Researcher: The target is a PspA-associated domain-containing protein from Acidimicrobiales.

Target sequence: MIVRILGEGKFEFPESELAKLEALDDMMVKAIESSDEEAFQNALNALIEKVRQEGKPADIENLDPSDLAIPHEGSTLSEVKELLEEGSS

Starting nanobody, numbered sequentially along its chain: EVQLVESGGGLVQPGGSLRLSCAASGFAIRNAVMAWFRQAPGKEREFVAESIYGIPTEYGASVVGRFTMSRDDSKNTVYLQMNSLRAEDTAVYYCAAFRIGSIRYARRYWGQGTLVTVSS

Modelled complex:
């Protein structure tokens, strides 16, 4: 599958490792819900690092569409919260 | 409810131009990866273009230089301007989207498609 880190690029990521990303994503969402900036930064950084470690940078000639899009490194809690709060209520 | 509604398909002569639209509802396109795909008869669905707010648009190799994807965030709509059309561009064109930011919510949505036929 293709995982894009905004501001960095696309990674080929093994679907067998998706559950690990989901666990880190859950931590990020919980940090947003509790307005915990430090926990949010830790979770986001861990999520990005897992993609870098378990993924392979997509070949520059790889034109496959993104399957997932993760916020850029350095995103704030409020920026990501805004991305997640559209249209749901 | 999330909806994507394509329009603008039709019959066009080779070398002609056509503009497709995809109106989105139930989410803001600014917060999503928006894309165009196409499926020609008897072929697999093919990536055409992908647009993310603030990032240069990416194109499939078969359409680069001829097609331009654009967006109007105030109308919650994306467009595909197709120029220099060829018979090989005949396909059902699909709009697609998924939300940015969280893996939990990264569900891809599809429109019903709009048919483009390039024939003399």
């Amino acid at each position: 599958m293709i995982v894009r880190i905004l501001g960095e690029g696309k990674f080929e990521f093994p679907e067998s490792e998706l559950a690990k990303l989901e666990a880190l994503d859950d931590m990020m969402v919980k940090a947003i819900e509790s307005s915990d900036e430090e926990a949010f930064q830790n979770a986001l950084n861990a999520l990005i690092e897992k993609v870098r470690q378990e993924g392979k940078p997509a070949d520059i000639e790889n034109l496959d569409p993104s399957d997932l899009a993760i916020p850029h490194e350095g995103s704030t809690l409020s920026e990501v919260k805004e991305l997640l709060e559209e249209g749901s209520s | 409810e999330v909806q994507l509604v394509e329009s603008g398909g039709g019959l066009v002569q080779p070398g002609g131009s056509l503009r497709l639209s995809c109106a989105a509802s139930g989410f803001a396109i600014r917060n999503a990866v928006m894309a165009w795909f196409r499926q020609a008869p008897g072929k697999e669905r093919e990536f055409v273009a992908e647009s993310i707010y603030g990032i240069p648009t990416e194109y499939g190799a078969s359409v680069v230089g001829r097609f331009t994807m654009s967006r109007d965030d105030s109308k919650n709509t994306v467009y595909l301007q197709m120029n220099s059309l060829r018979a090989e561009d005949t396909a059902v064109y699909y709009c697609a989207a998924f939300r940015i930011g969280s893996i939990r919510y990264a569900r891809r949505y599809w429109g019903q498609g709009t048919l483009v036929t390039v024939s003399s």

Modeller: All structures and binding effects here come from computation, not from measurement.

Researcher: The first round is I52T, in the binder's CDR2, where Ile52 rests against the target's Arg4 and Leu6. What happens?

Modeller: The modelled interface deteriorates sharply from the starting design, our reference, and no reliable pose emerges. Threonine is shorter and more polar, so it probably covers those side chains poorly.

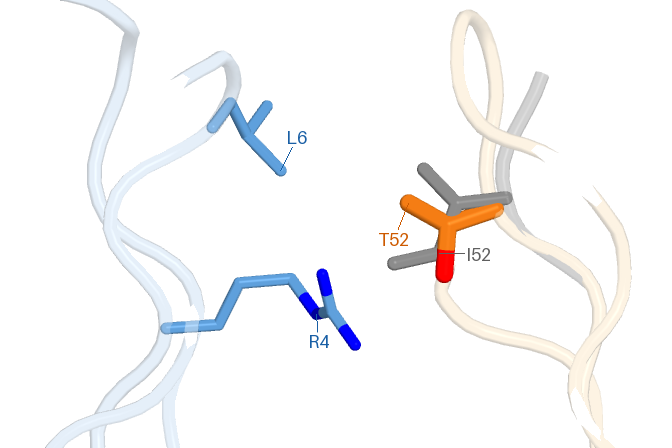
I52T overlaid on the reference pose near Arg4 and Leu6, with the old side chain gray, the new one orange and target residues blue. Only one of the repeated predictions is pictured each time, with dashes for its possible hydrogen bonds; some don't hold up in repeat predictions, and the text doesn't count them.

Researcher: What about I100P in CDR3? Ile100 lies against the target's Leu6 and Ala69.

Modeller: That is a large predicted loss, with the binder's placement uncertain. Proline likely gives up hydrophobic contact and constrains the loop's backbone.

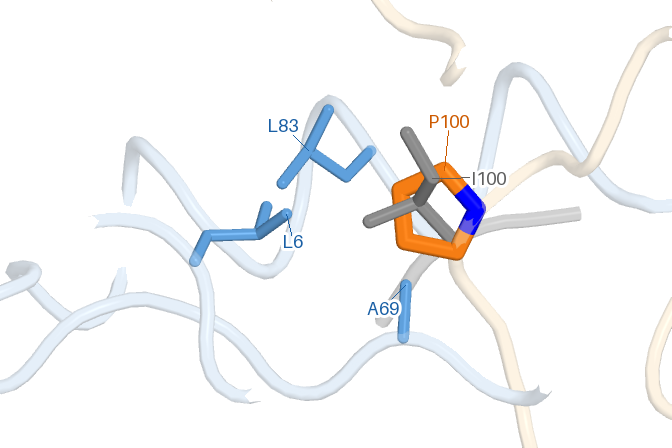
I100P beside the target's Leu6, Ala69 and Leu83.

Researcher: And A28T in CDR1, where Ala28 only grazes the target's Glu86?

Modeller: The prediction is essentially unchanged, so alanine stays. Residue 28 now contacts Glu86 and forms a backbone hydrogen bond with it, but a polar contact at the rim may merely replace one with water.

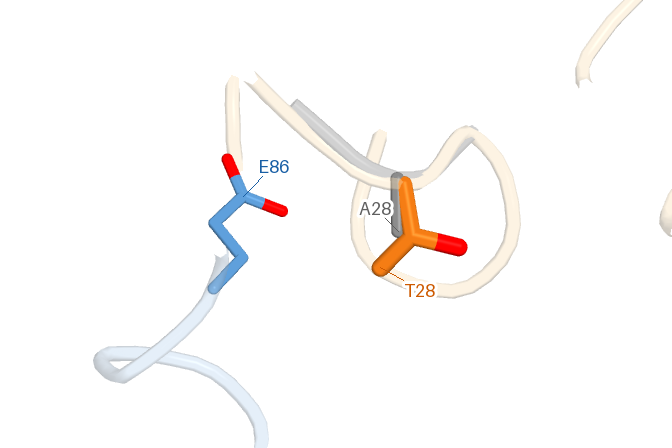
A28T beside the target's Glu86.

Researcher: Arg99 in CDR3 also just brushes the target's Glu86. How does R99N fare?

Modeller: It is predicted to destabilize the complex severely, leaving no dependable pose. So faint a contact doesn't explain that. Arginine might support the loop's shape or attract this acidic target.

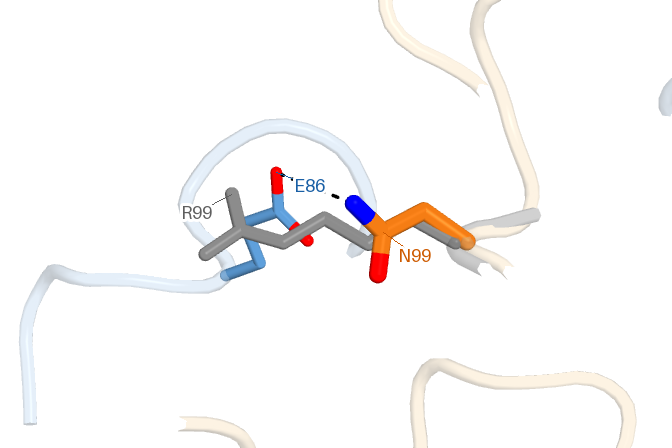
R99N beside the target's Glu86.

Researcher: Arg108 in CDR3 hydrogen-bonds to the backbone of the target's Ser66 and forms a salt bridge with Asp67. What does R108F do?

Modeller: It is expected to hurt, and the docking becomes uncertain. A phenyl ring has neither charge nor hydrogen-bond donors, so it presumably leaves those polar groups unpartnered.

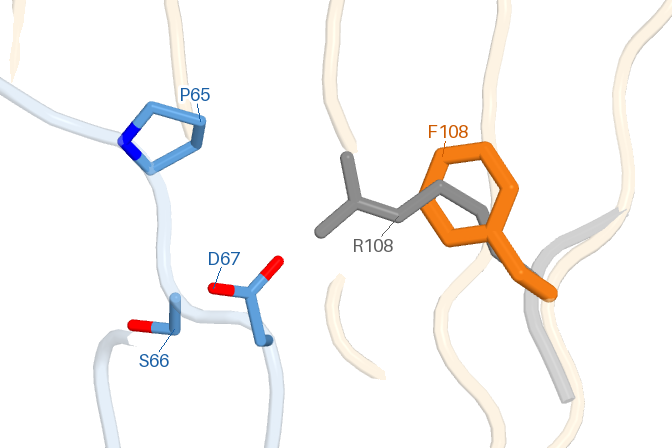
R108F overlaid on the reference pose near the target's Pro65, Ser66 and Asp67.

Researcher: Next is G101Y. This CDR3 glycine makes a backbone-to-backbone hydrogen bond with the target's Ala69.

Modeller: The predicted loss is large, and no convincing pose remains. With the backbones so close, there is probably no room for a ring. The loop may also need angles that glycine adopts most easily.

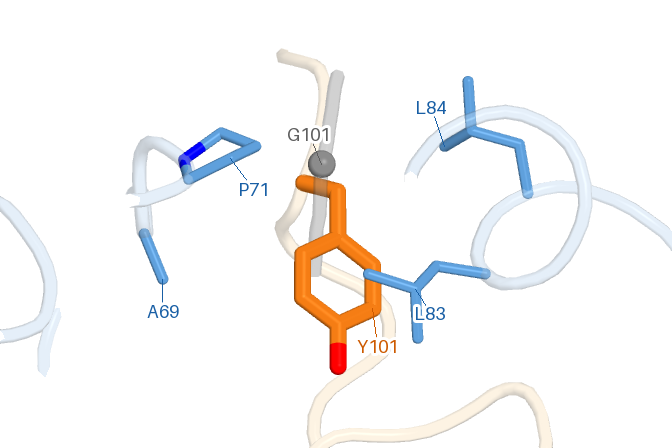
G101Y among the target's Ala69, Pro71, Leu83 and Leu84.

Researcher: Its neighbour Ser102 hydrogen-bonds to the target's Asp25 and touches Leu84. What about S102G?

Modeller: The modelled interface deteriorates, with no trustworthy pose. Removing the side chain probably leaves empty space against the target and loosens the loop.

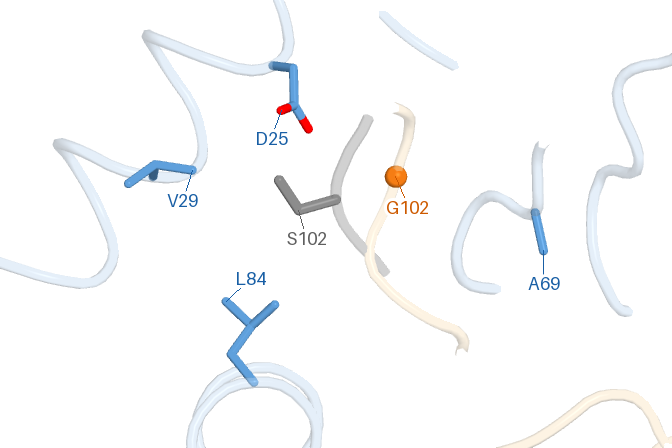
S102G near the target's Asp25, Val29, Ala69 and Leu84.

Researcher: Ile103 in CDR3 nestles against the target's Leu21, Asp25 and Leu68, and its backbone hydrogen-bonds to Asp25. How does I103T do?

Modeller: This substitution is predicted to destabilize the complex, leaving the pose unresolved. Threonine keeps the branched shape, but likely underfills the site and puts a hydroxyl among leucines.

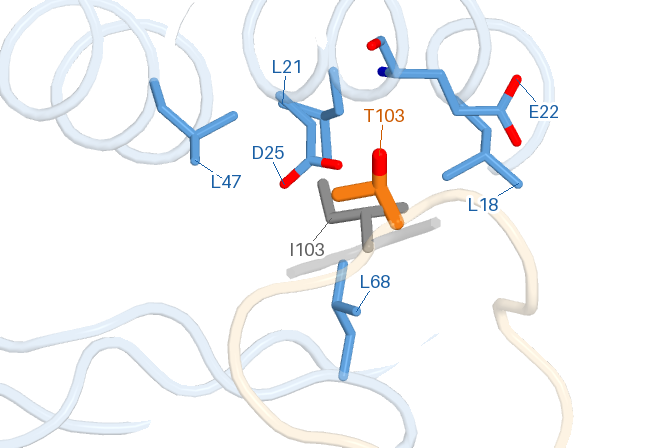
I103T near the target's Leu21, Asp25 and Leu68.

Researcher: And I103P, replacing that same isoleucine?

Modeller: It is expected to hurt badly, again without a credible pose. Proline has no backbone NH to offer Asp25, and probably cannot reach as far toward the leucines.

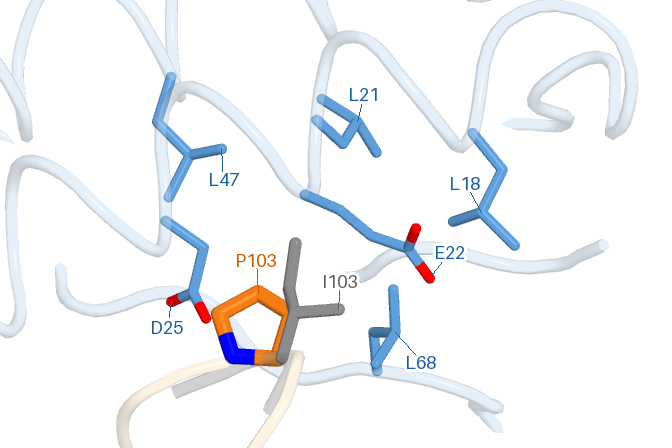
I103P near the target's Leu21, Asp25 and Leu68.

Researcher: Arg104 in CDR3 has a backbone hydrogen bond to the target's Asp25 and a salt bridge with Asp26. What comes of R104K?

Modeller: The modelled interface improves, and this variant becomes the reference. Lys104 keeps the backbone bond but loses the salt bridge, so the contacts don't explain the gain. They do suggest that the bridge is dispensable.

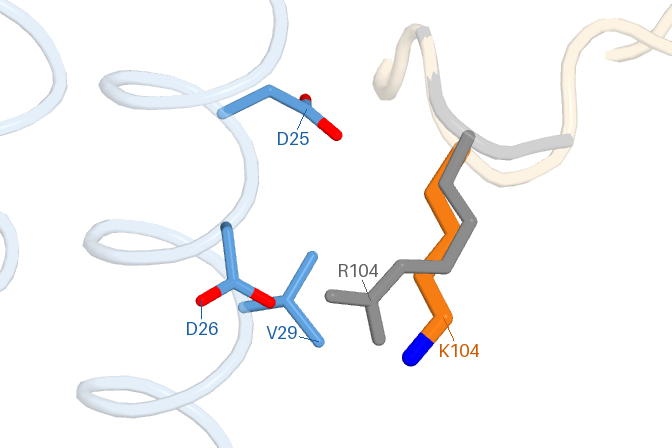
R104K beside the target's Asp25, Asp26 and Val29.

Researcher: With Lys104 in place, what about I103K, at the isoleucine touching the target's Leu21, Asp25 and Leu68?

Modeller: A large loss is predicted, and the binder finds no clear position. Despite the acidic residues nearby, the side chain faces leucines, where burying a charge is probably costly.

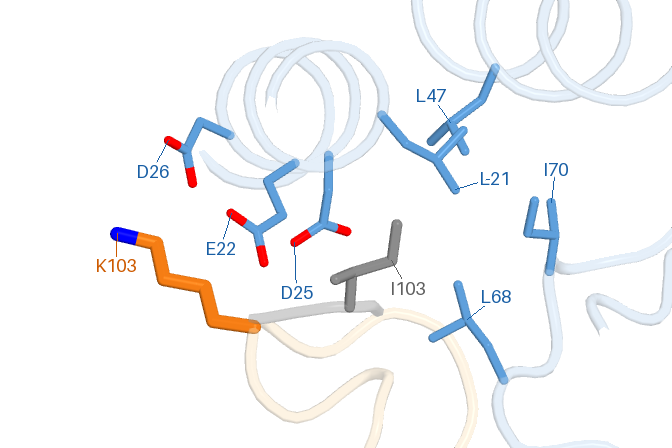
I103K near the target's Leu21, Glu22, Asp25 and Leu68.

Researcher: Back to Ile100, against the target's Leu6 and Ala69. How does I100F fare?

Modeller: The modelled interface deteriorates severely, with no reliable pose. Taken with the proline result, this suggests that the site needs isoleucine's shape as well as its hydrophobicity.

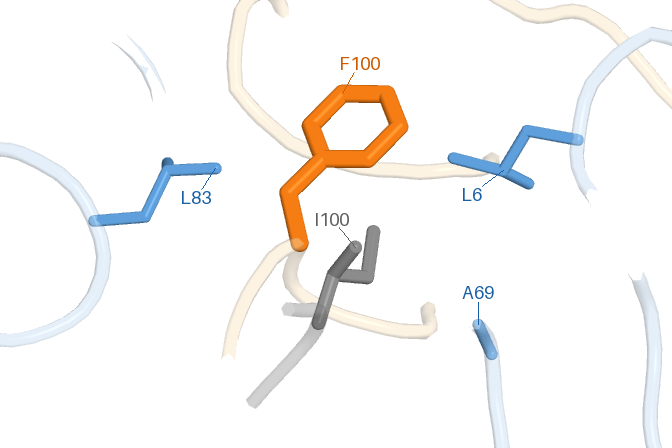
I100F beside the target's Leu6, Ala69 and Leu83.

Researcher: Now S102L, replacing the serine that hydrogen-bonds to the target's Asp25 and touches Leu84.

Modeller: That is predicted to stabilize the complex greatly, and it becomes the new reference. Leu102 gives up the hydrogen bond but fits against the target's Asp25, Met28, Val29, Ile32, Val80 and Leu84. It appears to fill a hydrophobic pocket between helices that serine hardly enters and glycine would leave empty. Nearby, the binder's Ile103 picks up Ile70 and Lys104 picks up Val29, while Arg99 loses touch with Glu86.

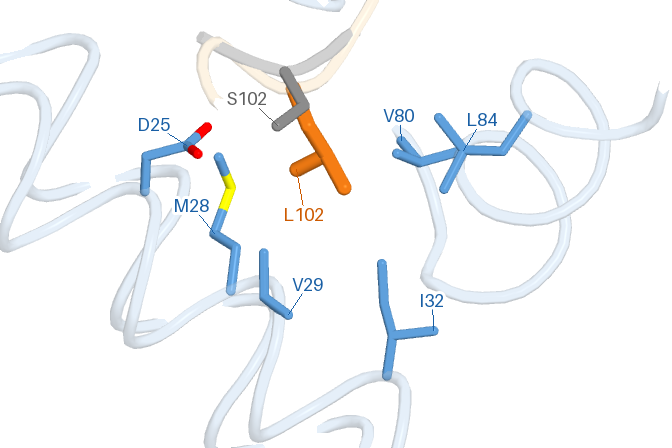
S102L among the target's Asp25, Met28, Val29, Ile32, Val80 and Leu84.

Researcher: In this reference, Ala28 of CDR1 just skims the target's Gly87. What does A28F do?

Modeller: It gives a predicted gain and is carried forward. Phe28 lies against the target's Glu86. Threonine reached that residue too, without benefit in an earlier background, so the broader nonpolar surface of the ring may be what counts.

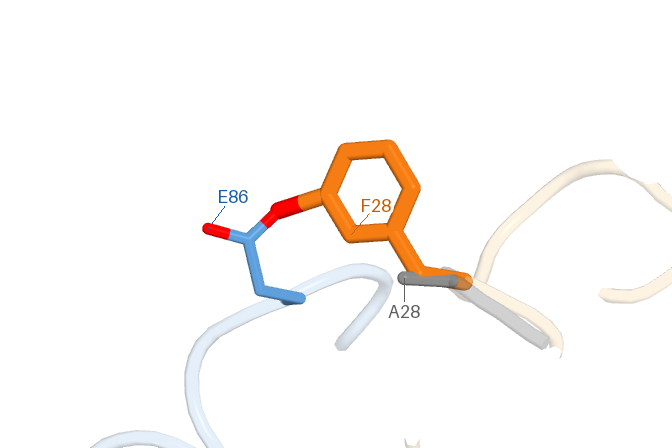
A28F beside the target's Glu86.

Researcher: And G26D, also in CDR1? Gly26 makes only glancing contact with the target's Glu86 and Gly87.

Modeller: The modelled interface is about the same, so the reference stands. Asp26 brushes those residues and the target's Ser88, and probably stays too exposed to matter.

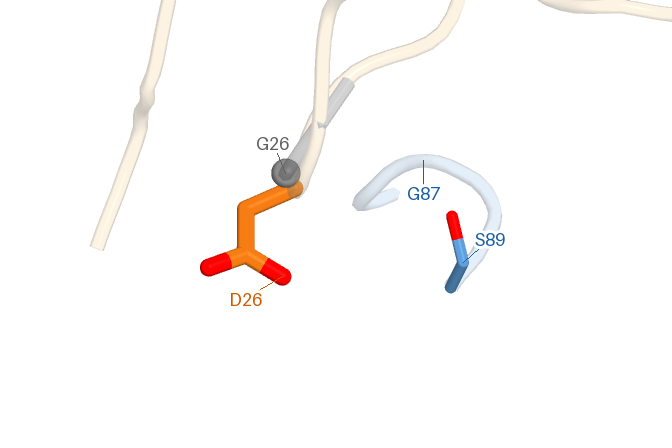
G26D near the target's Gly87 and Ser89.

Researcher: What about I103F, where the isoleucine sits against the target's Leu21, Asp25 and Leu68?

Modeller: It is expected to hurt greatly, and no firm pose emerges. The ring is probably too bulky. Since threonine, proline and lysine also bring predicted losses, the site seems to select for both shape and nonpolar character.

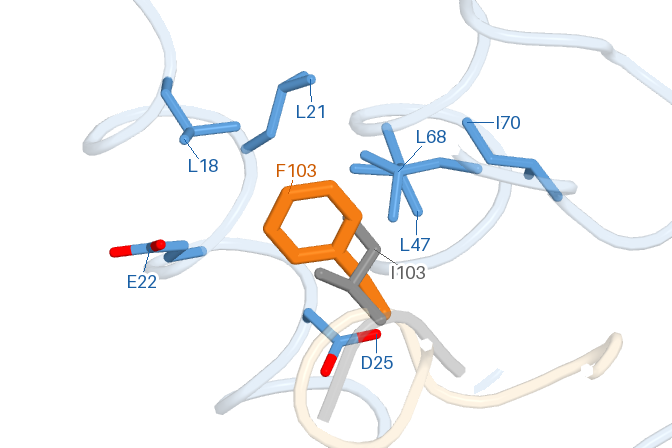
I103F near the target's Leu21, Asp25, Leu68 and Ile70.

Researcher: Phe98 in CDR3 spans the target's Ser66, Asp67, Leu68 and Ala69. How does F98M do?

Modeller: It is a predicted loss, so phenylalanine stays. Met98 retains only Asp67 and Leu68. A narrow, flexible chain likely covers this stretch less well than a flat ring.

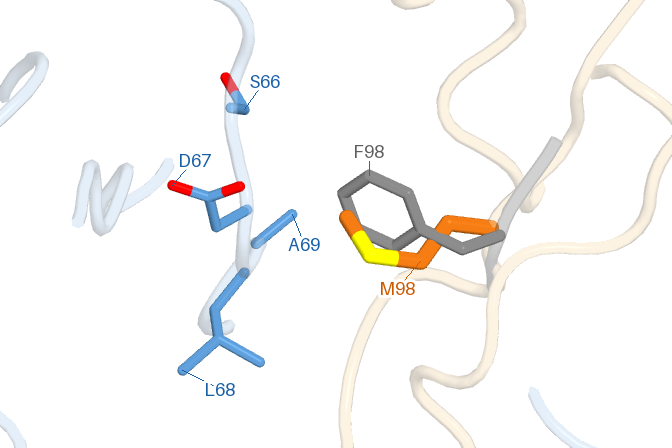
F98M along the target's Ser66, Asp67, Leu68 and Ala69.

Researcher: Which design is best overall?

Modeller: The one carrying R104K, S102L and A28F. Its modelled interface is confident and greatly improved over the start.

Final sequence: EVQLVESGGGLVQPGGSLRLSCAASGFFIRNAVMAWFRQAPGKEREFVAESIYGIPTEYGASVVGRFTMSRDDSKNTVYLQMNSLRAEDTAVYYCAAFRIGLIKYARRYWGQGTLVTVSS

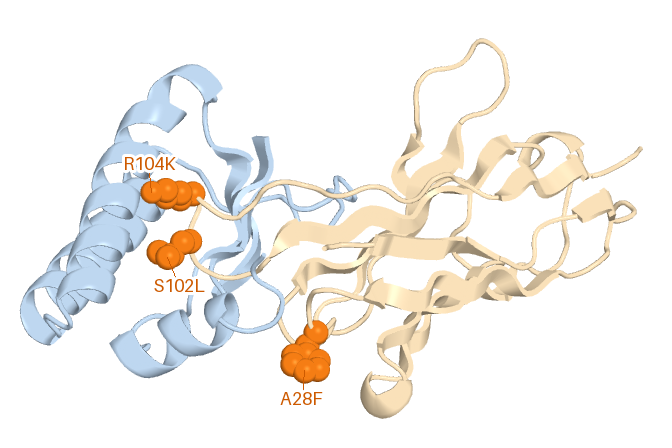
The final complex, with the target pale blue, the binder pale orange and the substituted side chains as orange spheres.

Researcher: What does this target want from a binder?

Modeller: The predictions favor a closely fitted, hydrophobic CDR3. That means leucine at 102 for the pocket lined by the target's Met28, Val29, Ile32, Val80 and Leu84, isoleucines at 100 and 103 against its neighbouring leucines, and phenylalanine at 98. Gly101 lets the backbone pair with the target's Ala69, while the backbone at 103 and 104 bonds to Asp25. They also favor Arg99, Lys104 and Arg108, along with Ile52 against the target's Arg4 and a ring at 28 against Glu86.

The binder's Glu50 and Glu58 form salt bridges with the target's Arg4, and Phe37 and Phe47 cover Pro65, though no round tests them.

The predictions argue against proline or rings at 100 and 103, bulk at 101, glycine at 102, and polar or charged replacements for the interface isoleucines. Small polar additions at the CDR1 rim make little predicted difference.